Target, a HigA-family addiction module antidote protein from Dyella telluris: MMLLSIHPQLRIDDDVPLRAPATVLQLDHMIPEALTVAQLARRSGIPAWHLHRLLTGQPLYAEEAFRLAAALHTSPLYWLMLQARHDLEKFRRESMPGGLGVHST

Starting binder, a nanobody (VHH): EVQLVESGGGLVQAGDSLRLSCTASGRIDSGDYFAWFRQAPGKEREFVSVIRWSNGITDYADSVRGRFSISADSAKNTVYLQMNSLKPEDTAVYYCAVIRSFLDSGGGSAYMSFHWGQGTQVTVSS

The predicted pose of the binder on its target:
Amino acid sequence: MMLLSIHPQLRIDDDVPLRAPATVLQLDHMIPEALTVAQLARRSGIPAWHLHRLLTGQPLYAEEAFRLAAALHTSPLYWLMLQARHDLEKFRRESMPGGLGVHST
Amino acid sequence: EVQLVESGGGLVQAGDSLRLSCTASGRIDSGDYFAWFRQAPGKEREFVSVIRWSNGITDYADSVRGRFSISADSAKNTVYLQMNSLKPEDTAVYYCAVIRSFLDSGGGSAYMSFHWGQGTQVTVSS
Repeated sequence: MMLLSIHPQLRIDDDVPLRAPATVLQLDHMIPEALTVAQLARRSGIPAWHLHRLLTGQPLYAEEAFRLAAALHTSPLYWLMLQARHDLEKFRRESMPGGLGVHST
Repeated sequence: EVQLVESGGGLVQAGDSLRLSCTASGRIDSGDYFAWFRQAPGKEREFVSVIRWSNGITDYADSVRGRFSISADSAKNTVYLQMNSLKPEDTAVYYCAVIRSFLDSGGGSAYMSFHWGQGTQVTVSS
């Protein structure tokens, strides 16, 4: 039995840039369902002020992942993997252009 | 307050192409999105396509992916929906929307507010 299908947003693809979790939430979920923050807050149980912080880039953790998964019909792992991939890409980008930063004049 | 004017609708035959335009008056912030939705007679309004104003990232409903293309002209405050290989099932009133987002500045809404145009009719005969 197949346990999971690989979601396109979770695949590593050199030709498709990684999207931040906030961008995925807006583009792939809220906009297609015409959901406002207030509506998502009611559906997910995440307070609107907290959703605002997630949408501005605050990292997404397990509690938010479970609540978003229930509200948007995903798995909780989906959101956590998006966050993890975003964090890895950010680290790689910050490490590659100048290495040690302070010494790359 | 943003105001939206859609244009470019009309009657076409199956297999034809048509390009819709949506021009916004007023300020469009970098975090805002433009989207196209459509509503066929007797059906609920459904998502078609979205583009992020600042960076051109797009998404499409599965039913139109590969046939429809959304693009933006920032100089004209206009987005386009190029509709190719049209089918009778694409017959609908097409609505443009601006979605205010509060991502990087004080100019947008924190609540993903939706602002709708009045719609343009697209009819595809077989």

Residues are numbered sequentially along each chain, not by an antibody scheme. The site on the target is mostly helical. Its hydrophobic residues include Leu27, Met30, Ile31, Pro32 and Val37, with Ala34, Leu35 and Thr36 in a connecting loop. The target also offers polar groups at Arg19, Thr23, Gln26 and Asp28, and a further helical patch at His52, Leu55 and Thr56.

All structures here are predicted, and all binding changes are computed from them rather than measured.

## Mutant 1

Is V50I + L103F predicted to gain or lose affinity for the target?

Result: It is predicted to lose a great deal. In the starting binder, Val50 in CDR2 rests against target Leu27 and Ile31, while Leu103 in CDR3 grazes target Thr56. The mutant cannot be placed reliably on the target, so contacts cannot show which substitution is responsible. The starting design stays.

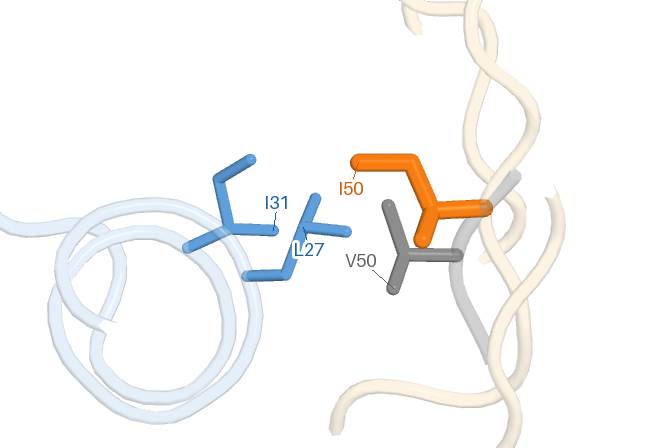
V50I beside target Leu27 and Ile31, with the old side chain gray, the new one orange and target residues blue. Only one of the repeated predictions is pictured each time, with dashes for its possible hydrogen bonds; only those that persist from model to model count as bonds in the text.

## Mutant 2

How does F114W fare against the target compared with the starting design?

Result: It is predicted to fare far worse. Binder Phe114 in CDR3 lies against the target loop of Ala34, Leu35 and Thr36. Tryptophan leaves no dependable binding arrangement, suggesting that its larger ring does not fit there. Phe114 stays.

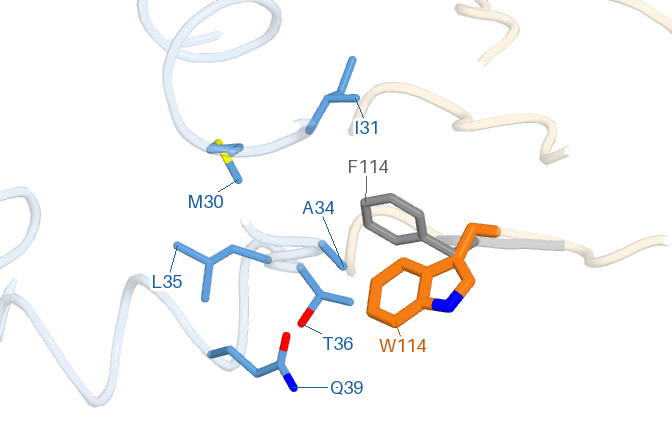
F114W laid onto the earlier design's pose, near target Ile31, Ala34, Leu35 and Thr36.

## Mutant 3

Does Y33F weaken the interaction between binder and target?

Result: No, the modelled interaction tightens. Binder Tyr33 in CDR1 contacts target Gln26, Leu27 and Ile31 and hydrogen-bonds to Gln26. Phenylalanine keeps the packing without the bond, and binder Phe37 loses contact with target Ala34. Perhaps burying the hydroxyl in this rather greasy spot costs more than its bond repays. Y33F is carried forward.

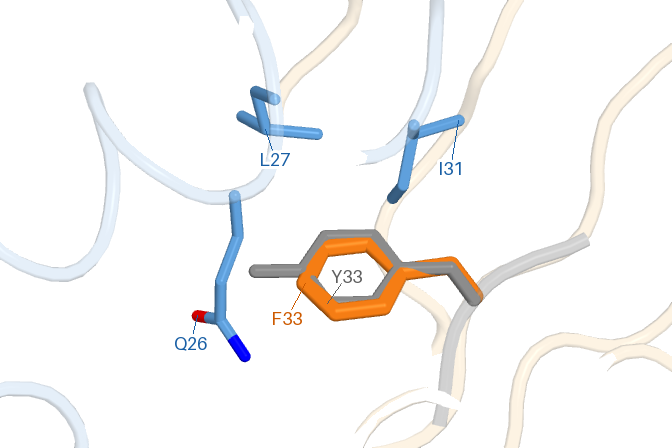
Y33F with target Gln26, Leu27 and Ile31.

## Mutant 4

Is binding diminished in the Y111E mutant?

Result: No, predicted binding is about the same. Binder Tyr111 in CDR3 contacts target Val37 and His52, whereas glutamate keeps only Val37. The aromatic ring appears dispensable, but the substitution is not adopted.

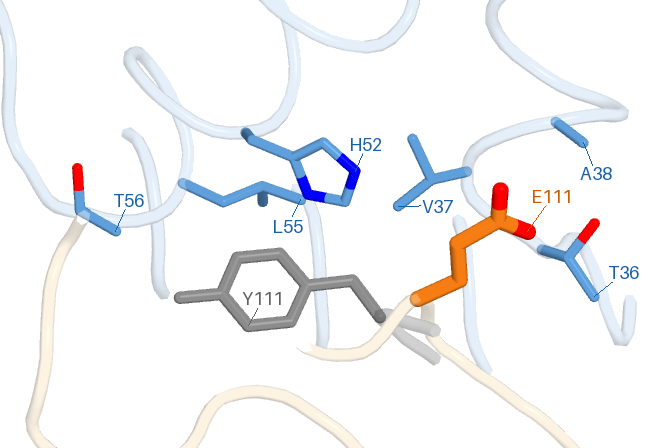
Y111E amid target residues including Val37 and His52.

## Mutant 5

Would you expect Y111W + M112L to help the binder engage the target?

Result: No, it is expected to hinder engagement. In CDR3, Trp111 retains tyrosine's contacts with target Val37 and His52. Binder Met112 reaches target Gln26, Met30, Ile31, Thr36 and Val37, but leucine reaches only Met30 and Val37. Losing methionine's long, flexible chain is the likelier cause, though neither substitution is tested alone. Both are dropped.

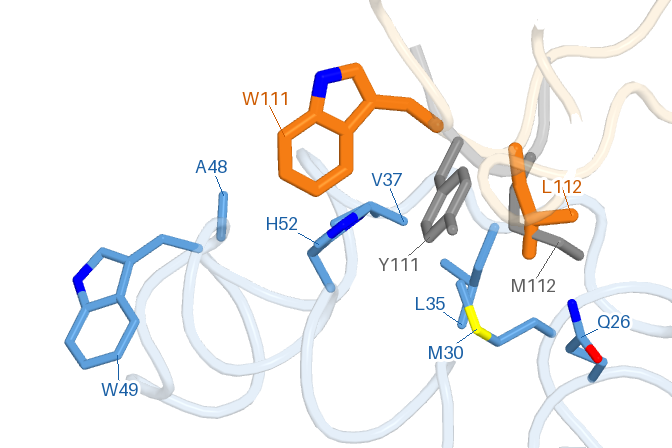
Y111W + M112L near target Gln26, Met30, Val37 and His52.

## Mutant 6

Is binding preserved in the D59N mutant?

Result: It is predicted to be preserved and improved. Binder Asp59 in CDR2 sits close to target Asp28, pairing two negative charges. Neutral asparagine hydrogen-bonds to Asp28 and to the backbone of target Leu27, and binder Phe37 regains target Ala34. Trading repulsion for hydrogen bonding plausibly explains the gain. D59N is kept.

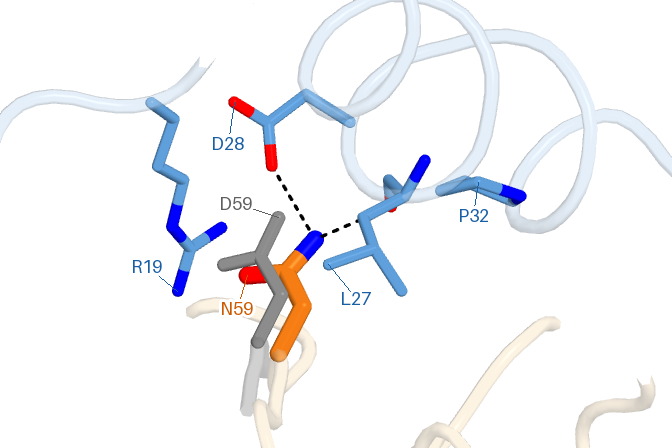
D59N with target Arg19, Leu27, Asp28 and Pro32.

## Mutant 7

Is R52L + I99F predicted to gain or lose affinity?

Result: A sharp loss is predicted. Binder Arg52 in CDR2 brushes target Thr23 and Gln26, and leucine brushes only Thr23. Position 99 in CDR3 meets target Ile31 with either side chain. Despite some new packing elsewhere, the hydrogen bonds from binder Asn59 to target Asp28 and binder Tyr111 to target Val37 disappear, and binder Met112 leaves target Ile31. The bulky ring may displace its neighbours, but losing arginine could also matter. Neither is kept.

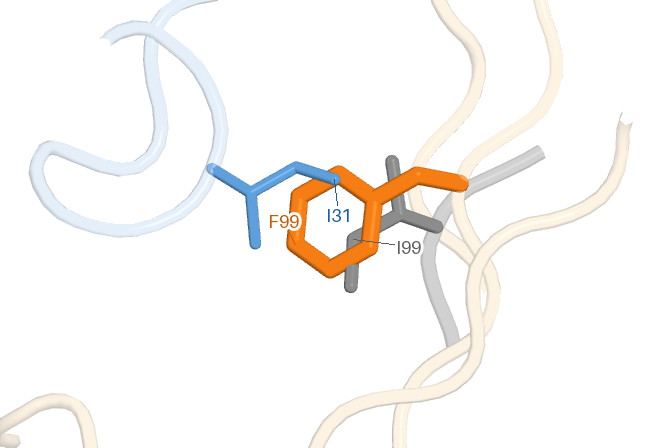
I99F beside target Ile31.

## Mutant 8

How does V50A + Y111L compare with the best design so far?

Result: It is predicted to fare better. Both positions actually lose contact: binder Ala50 only skims target Leu27 and Ile31, and binder Leu111 grazes target His52 without tyrosine's packing or backbone bond to target Val37. In CDR2, however, Arg52 gains a hydrogen bond to target Thr23, Ile57 meets target Arg19, and Asn59 trades its bond to target Asp28 for packing against Leu27. A smaller residue at 50 may let this loop settle closer. Both substitutions go forward.

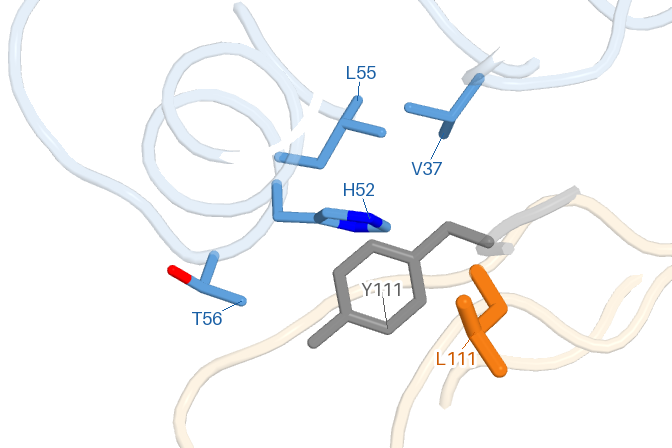
Y111L with target Val37, His52, Leu55 and Thr56.

## Mutant 9

Does L111E weaken the interaction?

Result: No, the computed interaction is essentially unaffected. Where leucine only grazes target His52, binder Glu111 packs against and hydrogen-bonds to both His52 and target Val37, the latter backbone to backbone. Binder Phe102 gains target Leu55, while binder Ala110 loses its backbone bond to His52. Extra contacts need not bring a net gain, and Leu111 stays.

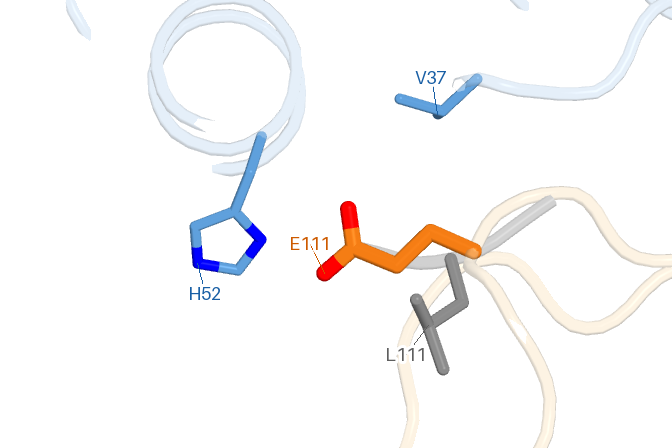
L111E beside target Val37 and His52.

## Mutant 10

Is binding diminished by N55D + S109Y?

Result: No, predicted binding is enhanced. Position 55 in CDR2 has no lasting target contact before or after, and position 109 in CDR3 only brushes target His52 either way. Binder Phe102, however, now lies against target His52 and Leu55. The benefit may be indirect, through the shape of CDR3, and cannot be assigned to either substitution. Both are carried forward.

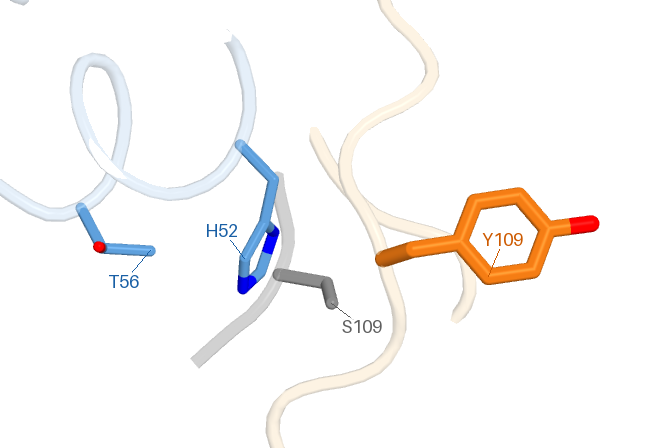
S109Y with target His52 and Thr56.

## Mutant 11

Should A50M + Y109T help the binder engage the target?

Result: No, it is predicted to hinder engagement. Binder Met50 presses on target Leu27 and Ile31, which alanine only skims, while Thr109, like tyrosine, hardly reaches target His52. Binder Asn59 recovers its bond to target Asp28 but stops packing against Leu27. This reverses a change seen in mutant 8 and suggests crowding at position 50, although losing Tyr109 may contribute. The pair is dropped.

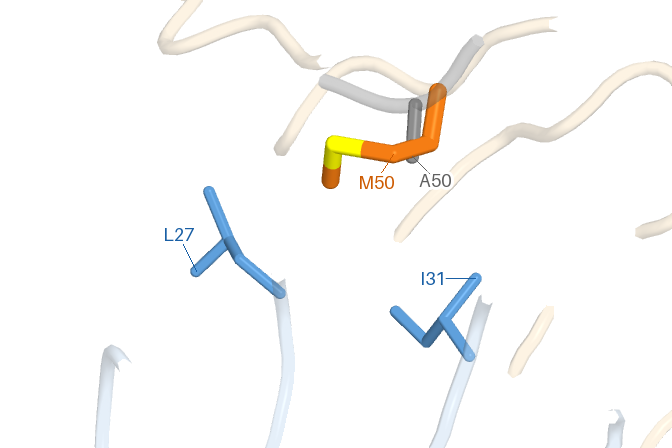
A50M beside target Leu27 and Ile31.

## Mutant 12

Is binding preserved with T58V + G107K?

Result: Yes, it is essentially preserved in the prediction. Position 58 in CDR2 bonds to target Arg19 through its backbone, which valine does too. In CDR3, Gly107 lightly touches target His52, and lysine finds no stable partner. Neither is adopted.

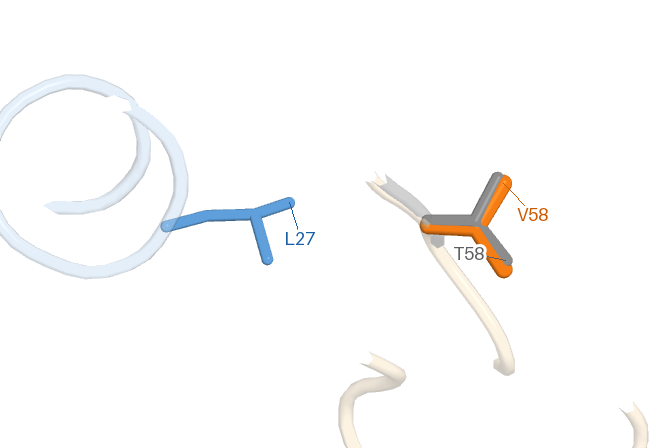
T58V near target Leu27.

## Mutant 13

Is L111R + F114G expected to gain or lose affinity?

Result: A large loss is expected. In the best design so far, binder Leu111 now shares a backbone bond with target Val37, and Phe114 covers target Ile31, Ala34 and Leu35. Neither replacement holds a steady contact. The binder shifts, separating its Phe37, Ser101 and Phe102 from target Ala34, Gln26 and His52, respectively. Removing the ring may remove an anchor, though arginine's part is unresolved. Both are rejected.

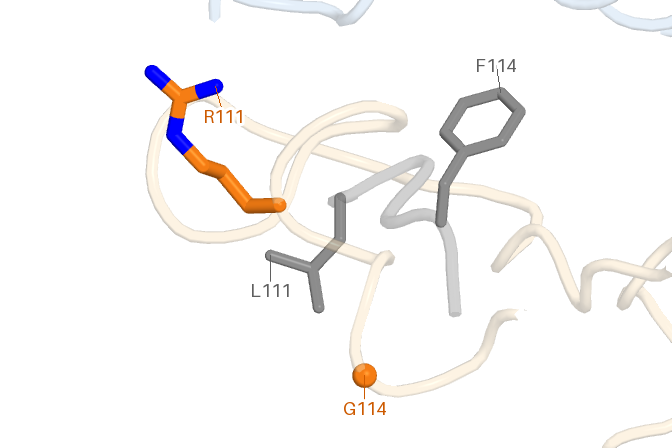
L111R + F114G with the old binder laid onto the new pose and no target residue close enough to draw.

## Mutant 14

How does F114D fare against the best design so far?

Result: It is computed to fare far worse. Aspartate keeps none of the ring's contacts with target Ile31, Ala34 and Leu35. The binder again moves, losing its Phe37 packing and its hydrogen bonds to target Gln26 and His52. This substitution isolates position 114 and suggests that a short, charged group cannot stand in for a ring on this nonpolar patch. Phe114 stays.

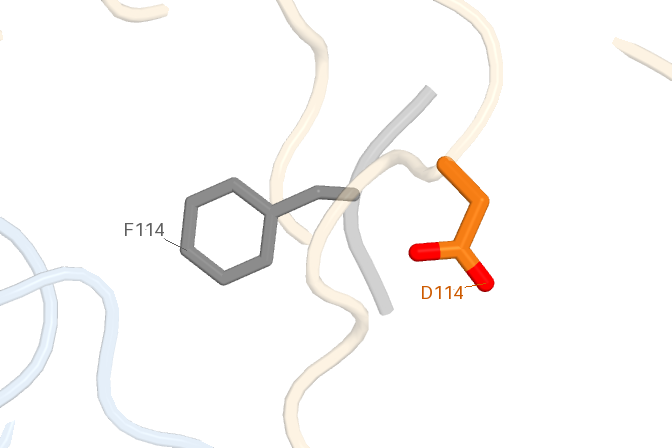
F114D with the old binder laid onto the new pose and no target residue within drawing range.

## Mutant 15

Does I99V weaken the interaction?

Result: No, the predicted interaction hardly changes. Binder Val99 is one carbon smaller than isoleucine but still meets target Ile31, so a compact branched side chain seems sufficient. Ile99 is retained.

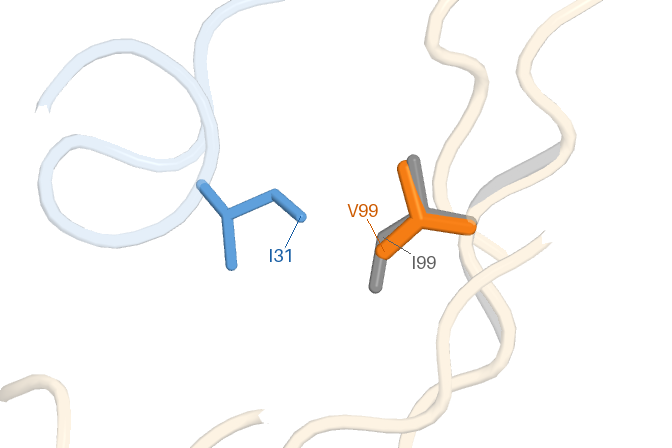
I99V beside target Ile31.

## Mutant 16

Is binding diminished in the Y109K mutant?

Result: No, modelled binding is undiminished. Tyrosine and lysine at binder position 109 both just skim target His52, suggesting that this peripheral position does not require a ring. Tyr109 stays.

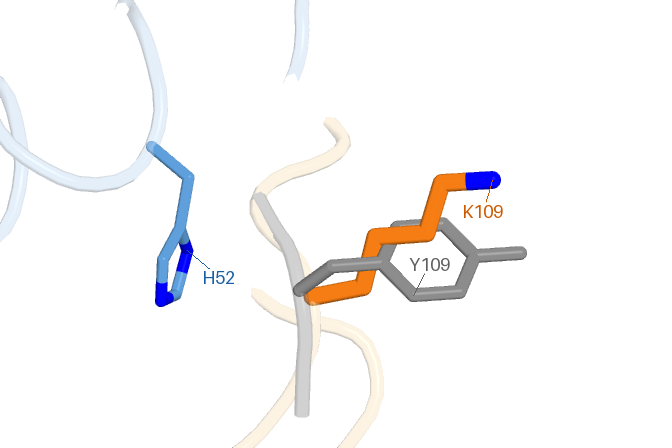
Y109K near target His52.

## Mutant 17

Would you expect I99Y + F114R to help engagement?

Result: No, it is expected to hinder it severely. Binder Tyr99 still contacts target Ile31, but Arg114 replaces the ring's hydrophobic packing with a hydrogen bond to the backbone of target Ala34. Binder Tyr109 gains target His52, while binder Phe37, Ser101 and Phe102 lose contacts. Both charge at 114 and bulk at 99 are plausible causes. Neither substitution is kept.

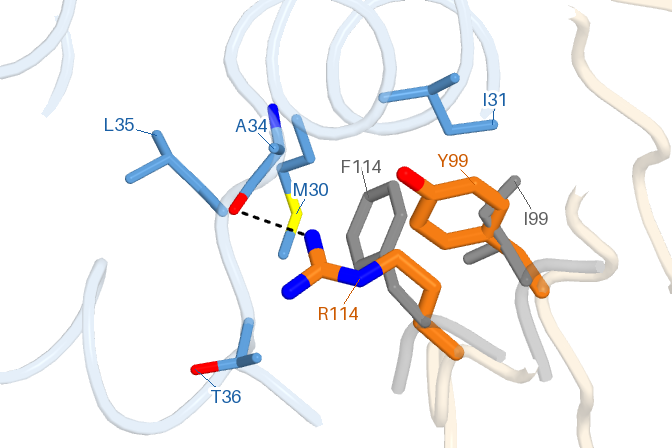
I99Y + F114R with target Met30, Ile31, Ala34, Leu35 and Thr36.

## Mutant 18

Is binding preserved in the F33L + L111F mutant?

Result: No, predicted binding is reduced. Binder Leu33 keeps target Gln26 and Ile31 but misses Leu27. Binder Phe111 only brushes target Val37 and His52, without leucine's backbone bond. Binder Ile99, Phe102 and Ala110 also lose packing, although Phe114 gains target Thr36. Leucine may be too small at 33, but the effects cannot be separated. Both are dropped.

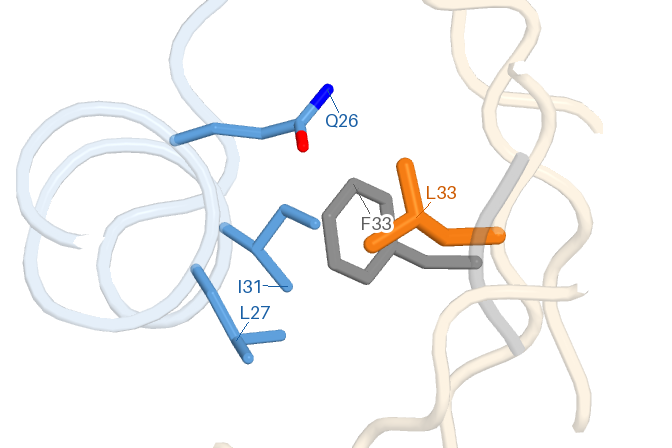
F33L with target Gln26, Leu27 and Ile31.

## Mutant 19

Is I57L expected to gain or lose affinity?

Result: Likely neither; affinity is predicted to hold. Both isomers at this CDR2 position rest against target Arg19 and Leu27, so the branching pattern seems unimportant. Ile57 stays.

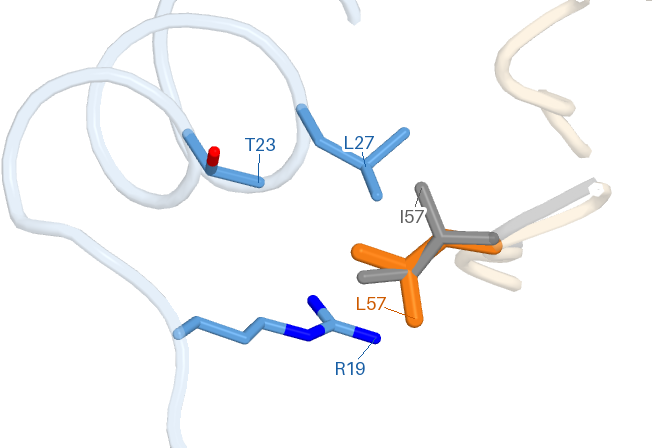
I57L with target Arg19, Thr23 and Leu27.

## What this target wants from a binder

The best design overall is mutant 10, carrying Y33F + V50A + N55D + D59N + S109Y + Y111L. Its interface is modelled with confidence, and it is predicted to bind far better than the starting design.

Final sequence: EVQLVESGGGLVQAGDSLRLSCTASGRIDSGDFFAWFRQAPGKEREFVSAIRWSDGITNYADSVRGRFSISADSAKNTVYLQMNSLKPEDTAVYYCAVIRSFLDSGGGYALMSFHWGQGTQVTVSS

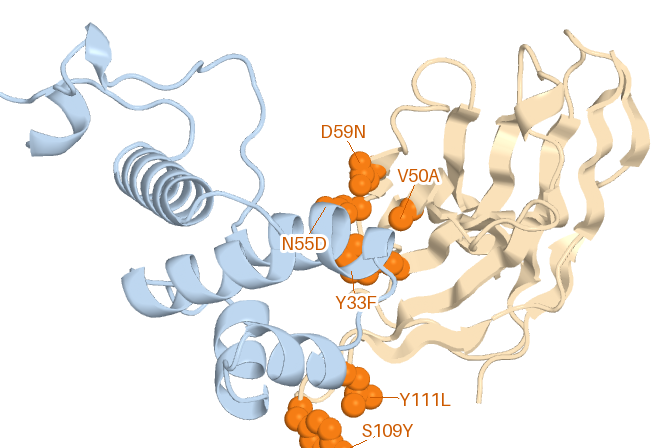
The whole final complex, with the target pale blue, the binder pale orange and side chains that differ from the start as orange spheres.

The predictions favor a hydrophobic core around target Leu27, Ile31 and the Ala34 to Thr36 loop. Binder position 114 prefers phenylalanine, as every mutant replacing it fares far worse. Phenylalanine also beats tyrosine at 33, and methionine appears to suit 112. Framework Phe37 and Phe47, with isoleucine or valine at 99, complete the core, while binder Phe102 covers the patch around target His52.

Near target Asp28, the predictions favor neutral asparagine over aspartate at binder position 59. Paired substitutions suggest, less firmly, keeping position 50 small and avoiding aromatic rings at 99. Binder positions 57, 58, 107, 109 and 111 each tolerate some change. The main things to avoid are disturbing Phe114, facing target Asp28 with a negative charge, and adding bulk to the core just to make more contacts.